Scientist: The target is the Bacteroidota nucleoid-associated protein COY57_00490, or possibly one domain of it: MFDKFLGKNLMGKMGEMQKQMEEMKQKLENISVIGEAENGKVKVVSNGNRMIRSITIDEDFKTSSSTSILQDAIILASNRALEQAERVEKSEMSHAAMGILPGLG

The starting binder is a nanobody, numbered sequentially along its chain: QVQLVESGGGLVQVGGSLRLSCVVSGSISSGYAIGWYRQAPGKRREMVADIISERYIDYAGSVKGRFTISRDNAKKTSYLQMNNVKPEDTGVYYCRLIDFREYWGQGTQVTVSS

Computed backbone of the complex, before any changes:
């Protein structure tokens, strides 16, 4: 009986956390973050779920740059956007955790 | 085409208050970030406040506790409440929006006088 009661309470908390995580994924889908490289000549937008939504390259920079310079700039801007998405996700997860465990903080 | 129009700038006394508005027109996604940047003469444009999500709002250290950013999604408007203004708050204030692309307004001048 004690083990069944304890297990039911844990399943309830896990169910609440899973529901909040699903809601958070939906919220993060509709968040936009940006990363830049080459003084803004390359810009990458990601959503909060780290899906890249756009890449914008300054036309003069595109025309004057080698393929490797372009690739490096896109990688850097992309990673900066993904880092920002991660920070937003961590902030949302911290709030969700406080909602499940309100006495801790 | 997305356009951002700032308003509410002007002359304000040191220690006073001012409220800036940024009205967004055109077709934007529901998942946009919106914020305020400022530029003093001879200086780089700097972030003042940024709403990335309902729970992720970033402020420059120099304005934290004095300025409050908010937004009204029904009106597609962001507000910057500037309280206890200081001379170093003088500059052109720009609204920035990010959805699939980055958009900027034309700016509104804020001048803090003693």
């Amino acid at each position: 009986m004690f083990d069944k009661f304890l297990g039911k309470n844990l399943m309830g908390k896990m169910g609440e956390m899973q529901k909040q995580m699903e809601e958070m994924k939906q919220k993060l889908e509709n968040i936009s973050v940006i990363g830049e490289a080459e003084n803004g000549k390359v810009k990458v937008v990601s959503n909060g779920n780290r899906m890249i939504r756009s890449i914008t390259i300054d036309e003069d920079f595109k025309t004057s740059s080698s393929t490797s310079i372009l690739q490096d700039a896109i990688i850097l801007a992309s990673n900066r956007a993904l880092e920002q998405a991660e920070r937003v996700e961590k902030s949302e997860m911290s709030h969700a955790a406080m909602g499940i465990l309100p006495g801790l903080g | 085409q997305v356009q951002l129009v700032e308003s509410g700038g002007g002359l304000v006394q040191v220690g006073g208050s001012l409220r800036l508005s940024c009205v967004v027109s055109g077709s934007i996604s529901s998942g946009y970030a919106i914020g305020w940047y400022r530029q003093a003469p001879g200086k780089r444009r700097e972030m003042v406040a940024d709403i990335i999500s309902e729970r992720y709002i970033d402020y420059a250290g120099s304005v934290k506790g004095r300025f409050t950013i908010s937004r009204d999604n029904a009106k597609k408007t962001s507000y910057l409440q500037m309280n206890n203004v200081k001379p170093e708050d003088t500059g052109v204030y720009y609204c920035r929006l990010i959805d699939f692309r980055e958009y900027w307004g034309q700016g509104t001048q804020v001048t803090v006088s003693s």

Where does it sit?

Colleague: Across the target's strands, around Ser32, Ile34, Lys43, Val45 and Ser54, and along a helix bearing Val88, Ser91, Glu92 and His95. Broadly, the binder's CDR1 and CDR3 meet the strands and CDR2 meets the helix. All structures and binding effects here come from computation, not experiment. Each mutant is compared with the reference, the best design so far.

Scientist: Is predicted binding enhanced by p.Ser29Asn/p.Tyr32Trp/p.Glu102Asp?

Colleague: No, it is essentially unaltered, so the reference stays. The two CDR1 positions have little or no target contact before or after. In CDR3, Asp102 keeps glutamate's packing against target Ile34 and Lys43 and its salt bridge to Lys43. It avoids the like charge of target Glu36, but binder Arg96 now lies near the positive Lys43.

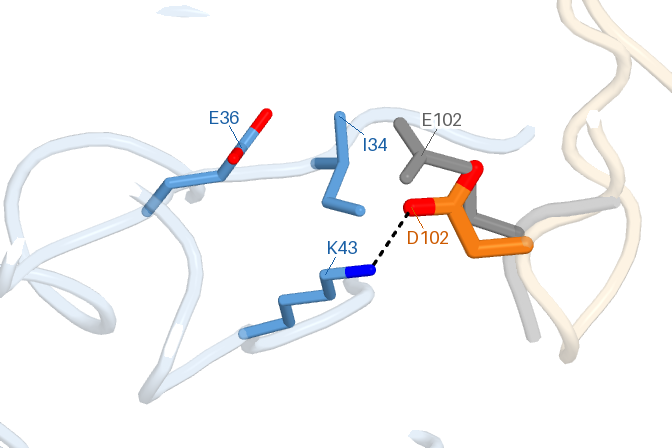
Binder p.Glu102Asp beside target Ile34, Glu36 and Lys43, with the old side chain gray, the new one orange and target residues blue. Each close-up shows one of several predicted models, with close polar atoms joined by dashes; the text goes by what most predictions agree on, which may be fewer bonds.

Scientist: Would p.Arg96Leu be considered affinity-maturing?

Colleague: No, it sharply erodes predicted affinity, and the mutant has no reliable pose. Arg96, in CDR3, only grazes target Ile34, so its contacts don't explain the loss. It may support the loop's shape or charge balance.

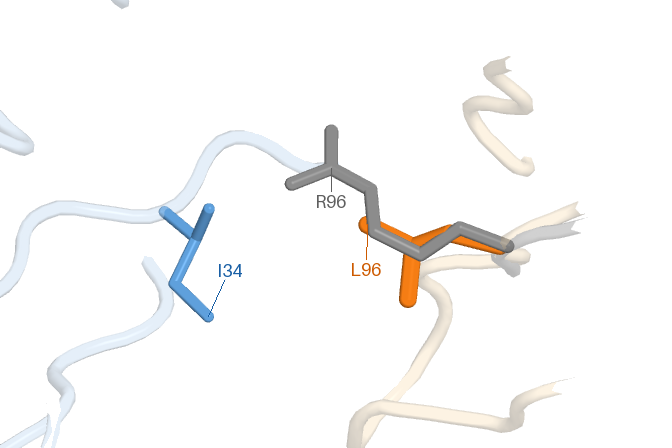
Binder p.Arg96Leu beside target Ile34.

Scientist: What is the expected effect of p.Ser53Asp/p.Arg55Asp?

Colleague: It is expected to diminish binding. In the reference's CDR2, Ser53 rests on target Ile31 and hydrogen-bonds to Glu92, while Arg55 lies against target Glu92 and His95. The mutant's placement is uncertain, but two new carboxylates near Glu92 would plausibly be repelled.

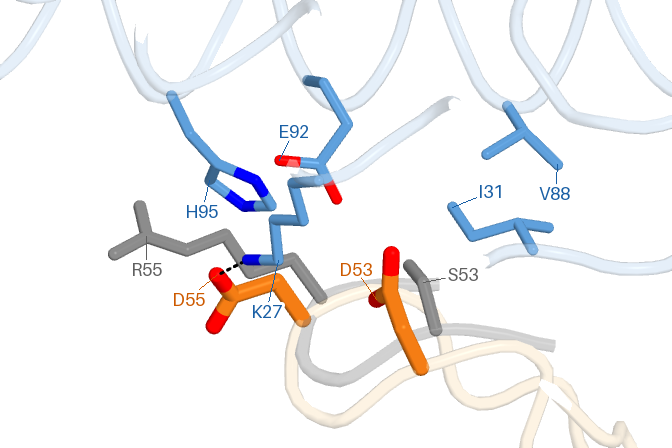
Binder p.Ser53Asp/p.Arg55Asp with target Lys27, Ile31, Glu92 and His95.

Scientist: Does p.Ser30Ile/p.Ile52Thr/p.Arg55Pro enhance modelled binding?

Colleague: No, it is greatly diminished, with no dependable pose. Binder Ser30 only brushes target Asn30, but Ile52 covers target Val88, and Arg55 makes a backbone hydrogen bond to target Ser91. Threonine offers less nonpolar surface, and proline constrains the backbone and removes its amide hydrogen. Either could contribute.

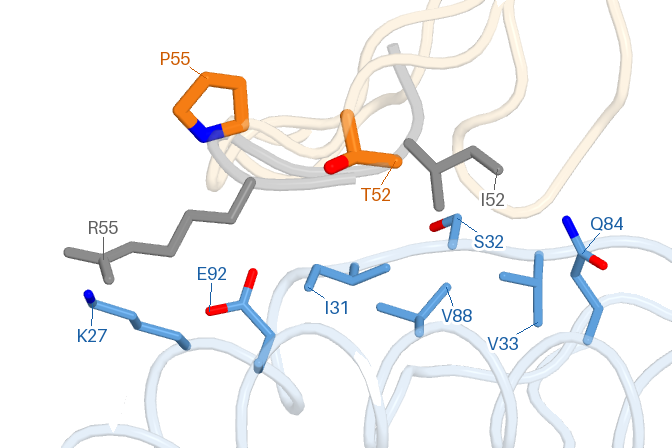
Binder p.Ile52Thr/p.Arg55Pro overlaid on the reference pose, with target Ile31, Val88 and Glu92.

Scientist: Would p.Ser29Thr/p.Gly31Pro/p.Tyr56Phe count as maturing affinity?

Colleague: No, predicted affinity erodes and the pose is unresolved. Binder Ser29 has no stable contact, but Gly31 hydrogen-bonds through its backbone to target Ser32, which proline could disrupt. Binder Tyr56 lies on target Arg87, Val88 and Ser91. Phenylalanine keeps that ring, so I suspect the proline, though this mutant cannot separate them.

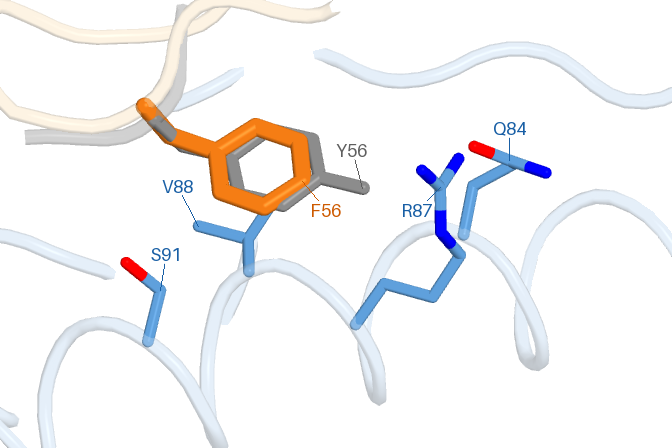
Binder p.Tyr56Phe with target Gln84, Arg87, Val88 and Ser91.

Scientist: What should I expect from p.Gly31Trp/p.Tyr56Gln/p.Arg96Ser?

Colleague: Much weaker predicted binding, without a trustworthy pose. Tryptophan adds bulk where the binder's backbone meets target Ser32, glutamine removes the ring lying on the target helix, and Arg96 is lost again. Any of these might be responsible.

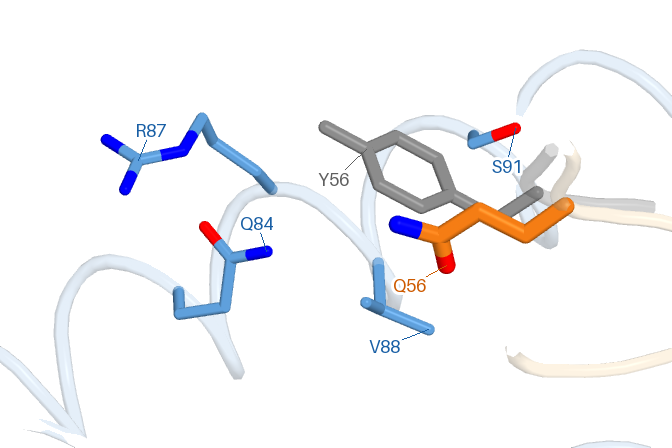
Binder p.Tyr56Gln overlaid on the reference pose, with target Arg87, Val88 and Ser91.

Scientist: Is binding enhanced by p.Ile98Thr/p.Phe100Leu?

Colleague: No, it is predicted to diminish, and the new contacts are uncertain. In the reference's CDR3, Ile98 sits on target Ile34 and Val45, while Phe100 leans on target Arg53 and makes a backbone hydrogen bond to target Ser54. Polar threonine probably suits the hydrophobic patch poorly, though the leucine's share is unknown.

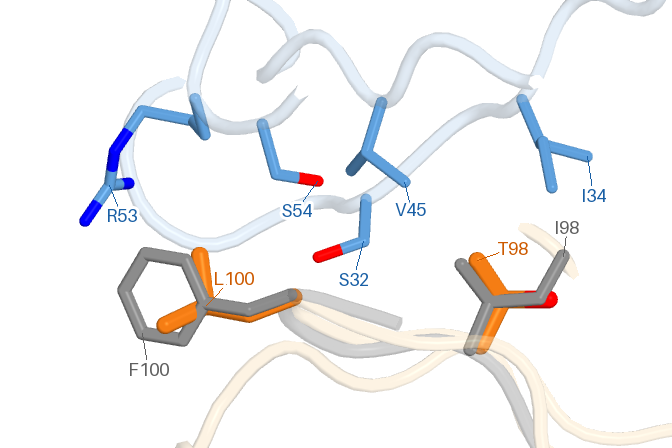
Binder p.Ile98Thr/p.Phe100Leu with target Ile34, Val45, Arg53 and Ser54.

Scientist: Would p.Ser29Tyr/p.Ser53Asn/p.Ile98Pro be an affinity-maturing change?

Colleague: No, modelled affinity erodes severely, and no convincing pose emerges. Binder position 29 has no steady contact to lose. Asparagine may be too large for Ser53's place by target Ile31 and Glu92, while proline at 98 could both distort CDR3 and uncover target Ile34 and Val45.

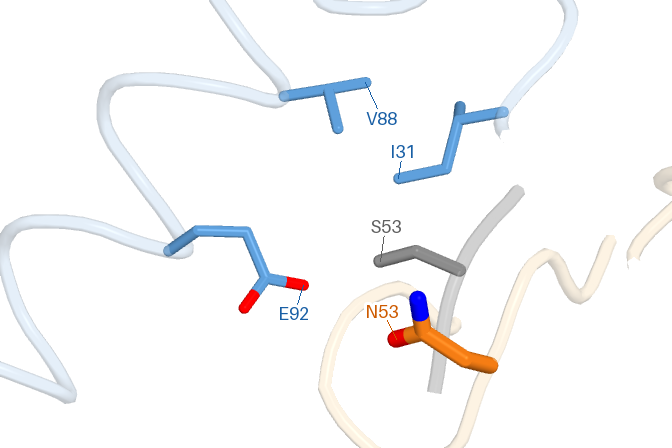
Binder p.Ser53Asn overlaid on the reference pose, with target Ile31, Val88 and Glu92.

Scientist: In short, what is expected of p.Arg55Ser/p.Arg101Ile?

Colleague: It is expected to enhance binding, and becomes the reference. Binder Arg55 hydrogen-bonds to target His95 but sits near the like-charged Lys27. Ser55 gives up both, stays against His95, and hydrogen-bonds to the side chains and backbone of target Ser91 and Glu92. Ile101 lightly touches target Val45, Ser54 and Thr56, where arginine has no stable contact. Meanwhile, binder Gly31 loses one hydrogen bond to target Ser32, and binder Glu54 nears target Glu92. A small, neutral hydroxyl fitting the helix is the likelier explanation, but neither replacement is isolated.

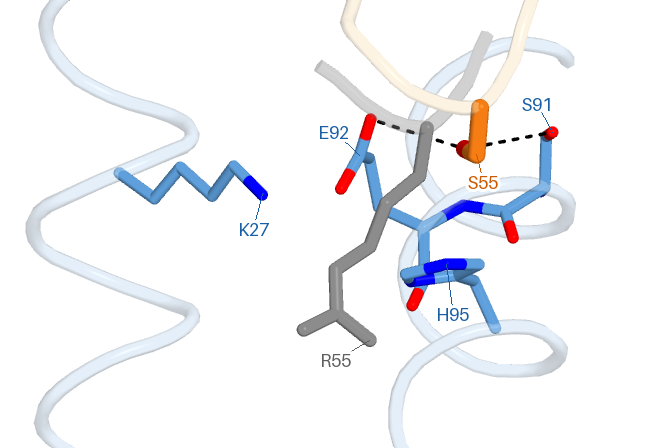
Binder p.Arg55Ser with target Lys27, Ser91, Glu92 and His95.

Scientist: Is predicted binding enhanced by p.Glu102Asp alone?

Colleague: Yes, enhanced, and it is carried forward. Aspartate keeps the packing on target Ile34 and Lys43 and the salt bridge. Elsewhere, binder Glu54 no longer crowds target Glu92, though binder Arg96 approaches Lys43. The shorter side chain may hold the bridge with less flexibility, but the contacts give no clear cause. Its companions or the different background could have masked the benefit in the first mutant.

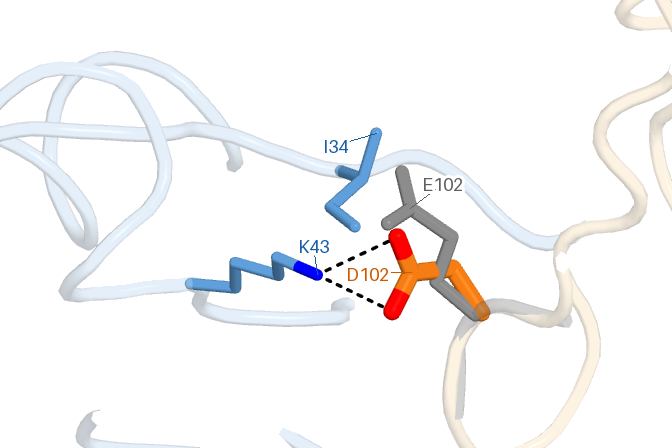
Binder p.Glu102Asp with target Ile34 and Lys43.

Scientist: Would p.Ile52Leu/p.Glu54Tyr mature affinity?

Colleague: No, it greatly erodes predicted affinity. Binder residue 52 trades target Val88 for Gln84, and residue 54 goes from skimming target Glu92 to lying against His95. Leucine branches differently from isoleucine, and swapping a hydrophobic partner for a polar one may be costly, although the bulky tyrosine could also displace CDR2.

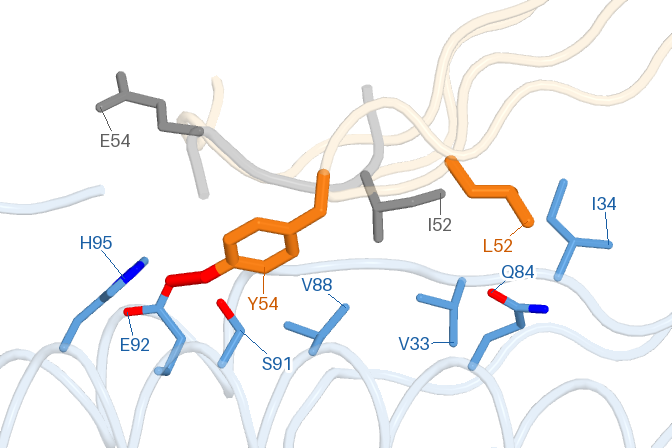
Binder p.Ile52Leu/p.Glu54Tyr with target Gln84, Val88, Glu92 and His95.

Scientist: What is the expected effect of p.Phe100Asp?

Colleague: Essentially none on predicted binding, so it is not adopted here. The ring's packing on target Arg53 and Ser54 disappears, but the backbone hydrogen bond to Ser54 survives, and binder Asp99 gains a salt bridge with Arg53. Either the ring contributes little or the bridge compensates.

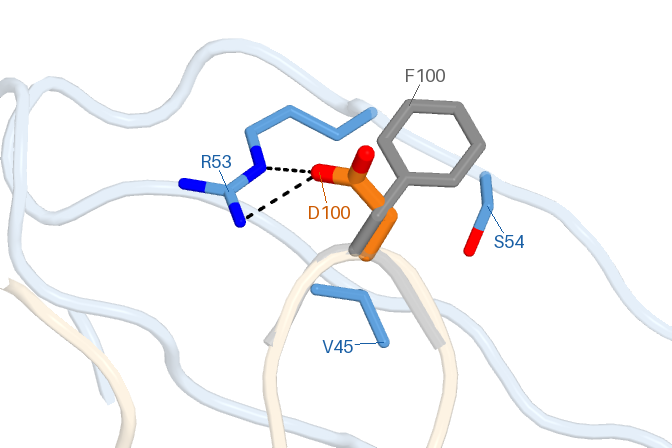
Binder p.Phe100Asp with target Val45, Arg53 and Ser54.

Scientist: Does p.Ser53Asn/p.Phe100Met/p.Asp102Tyr enhance binding?

Colleague: No, modelled binding falls steeply and the pose is unreliable. Tyrosine cannot keep the salt bridge to target Lys43, and asparagine again replaces the small serine beside target Glu92. Since binder position 100 tolerates losing its ring, methionine seems the least likely cause.

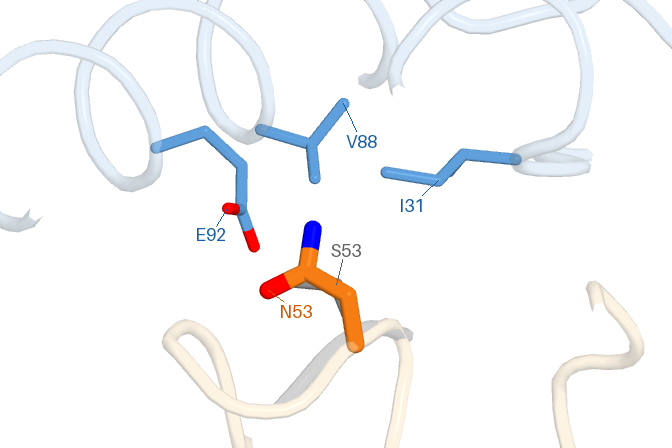
Binder p.Ser53Asn overlaid on the reference pose, with target Ile31, Val88 and Glu92.

Scientist: Would p.Ala33Asn/p.Asp58Asn/p.Phe100Asp be considered affinity-maturing?

Colleague: Yes, it matures predicted affinity, and all three enter the reference. In CDR1, Ala33 hardly reaches target Ser32, whereas Asn33 hydrogen-bonds to its backbone. Binder Gly31 switches its backbone pairing from target Ser32 to Asn30, and binder Ile98 gains packing on target Ser32 and Val33. Asp100 sheds the ring's packing but keeps the bond to target Ser54. That replacement is neutral alone, and binder position 58 has no steady contact either way, so Asn33 is a plausible but unproven source of the gain.

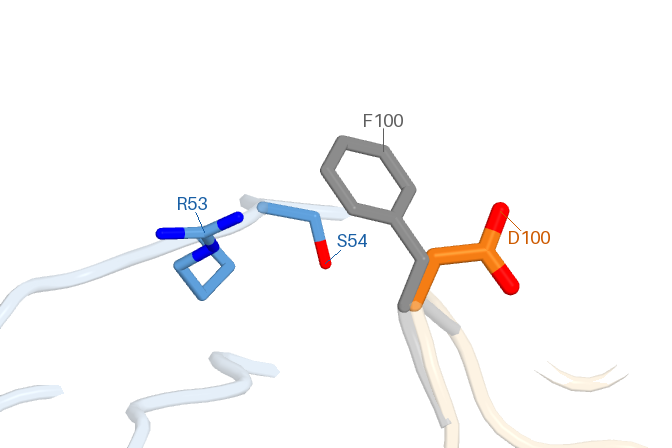
Binder p.Phe100Asp with target Arg53 and Ser54.

Scientist: What should I expect from p.Asn33Leu/p.Asp102Leu?

Colleague: A large drop in predicted binding, with no settled pose. Leucine's side chain can supply neither the hydrogen bond to target Ser32 nor the salt bridge to target Lys43. Losing these polar partners probably matters, in unknown proportions.

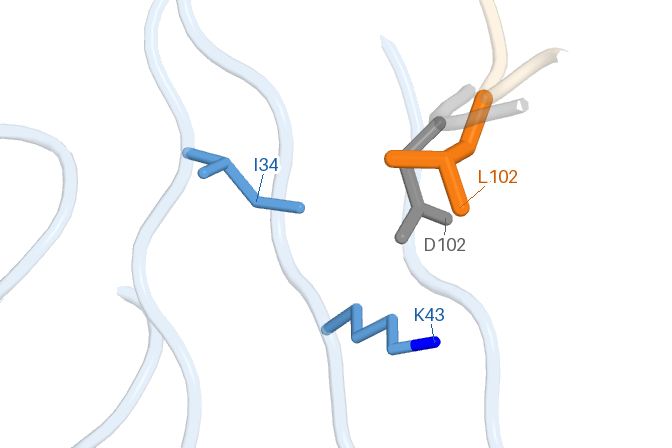
Binder p.Asp102Leu with target Ile34 and Lys43.

Scientist: Is binding enhanced by p.Tyr56Asp/p.Arg96Leu/p.Ile101Pro?

Colleague: No, it is predicted to be far weaker, and the mutant cannot be placed reliably. Aspartate removes the ring covering target Arg87, Val88 and Ser91. Binder Arg96 now packs against target Ile34 and forms a salt bridge with Glu36, which leucine cannot make. Ile101 contacts the target only lightly, but proline might bend CDR3.

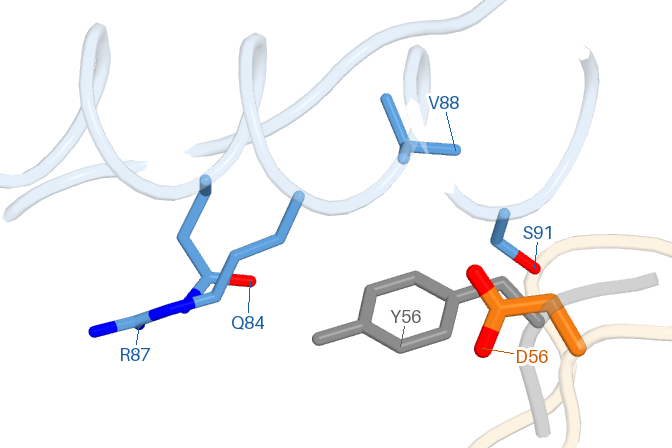
Binder p.Tyr56Asp overlaid on the reference pose, with target Arg87, Val88 and Ser91.

Scientist: Which design is best overall?

Colleague: The one carrying p.Ala33Asn/p.Arg55Ser/p.Asp58Asn/p.Phe100Asp/p.Arg101Ile/p.Glu102Asp. It is predicted to bind far better than the start, with a confidently modelled interface: QVQLVESGGGLVQVGGSLRLSCVVSGSISSGYNIGWYRQAPGKRREMVADIISESYINYAGSVKGRFTISRDNAKKTSYLQMNNVKPEDTGVYYCRLIDDIDYWGQGTQVTVSS

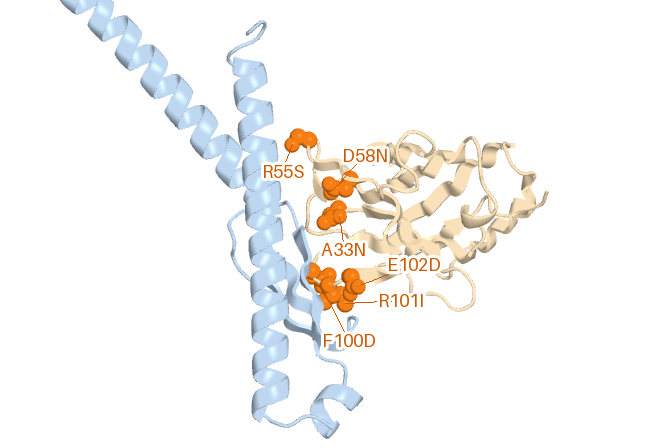
The whole final complex, with the target pale blue, the binder pale orange and side chains differing from the start as orange spheres.

Scientist: So what does this target want from a binder?

Colleague: Along the helix, the predictions favor isoleucine at binder position 52 over target Val88, the Tyr56 ring across target Arg87, Val88 and Ser91, and small serines at binder positions 53 and 55 that hydrogen-bond to target Glu92.

Along the strands, they favor binder Gly31 and Asn33 bonding to the target backbone, and hydrophobic Ile98 on target Ile34 and Val45. Binder Arg96 and Asp102 complement target Glu36 and Lys43, respectively. Binder position 100 can do without a ring while keeping its backbone bond to target Ser54.

They argue against losing Arg96, adding acids at 53 and 55, putting prolines in the contacting loops, and making 33 or 102 hydrophobic. Apart from Arg96, those warnings rest on combined replacements, so they are less certain for any single position.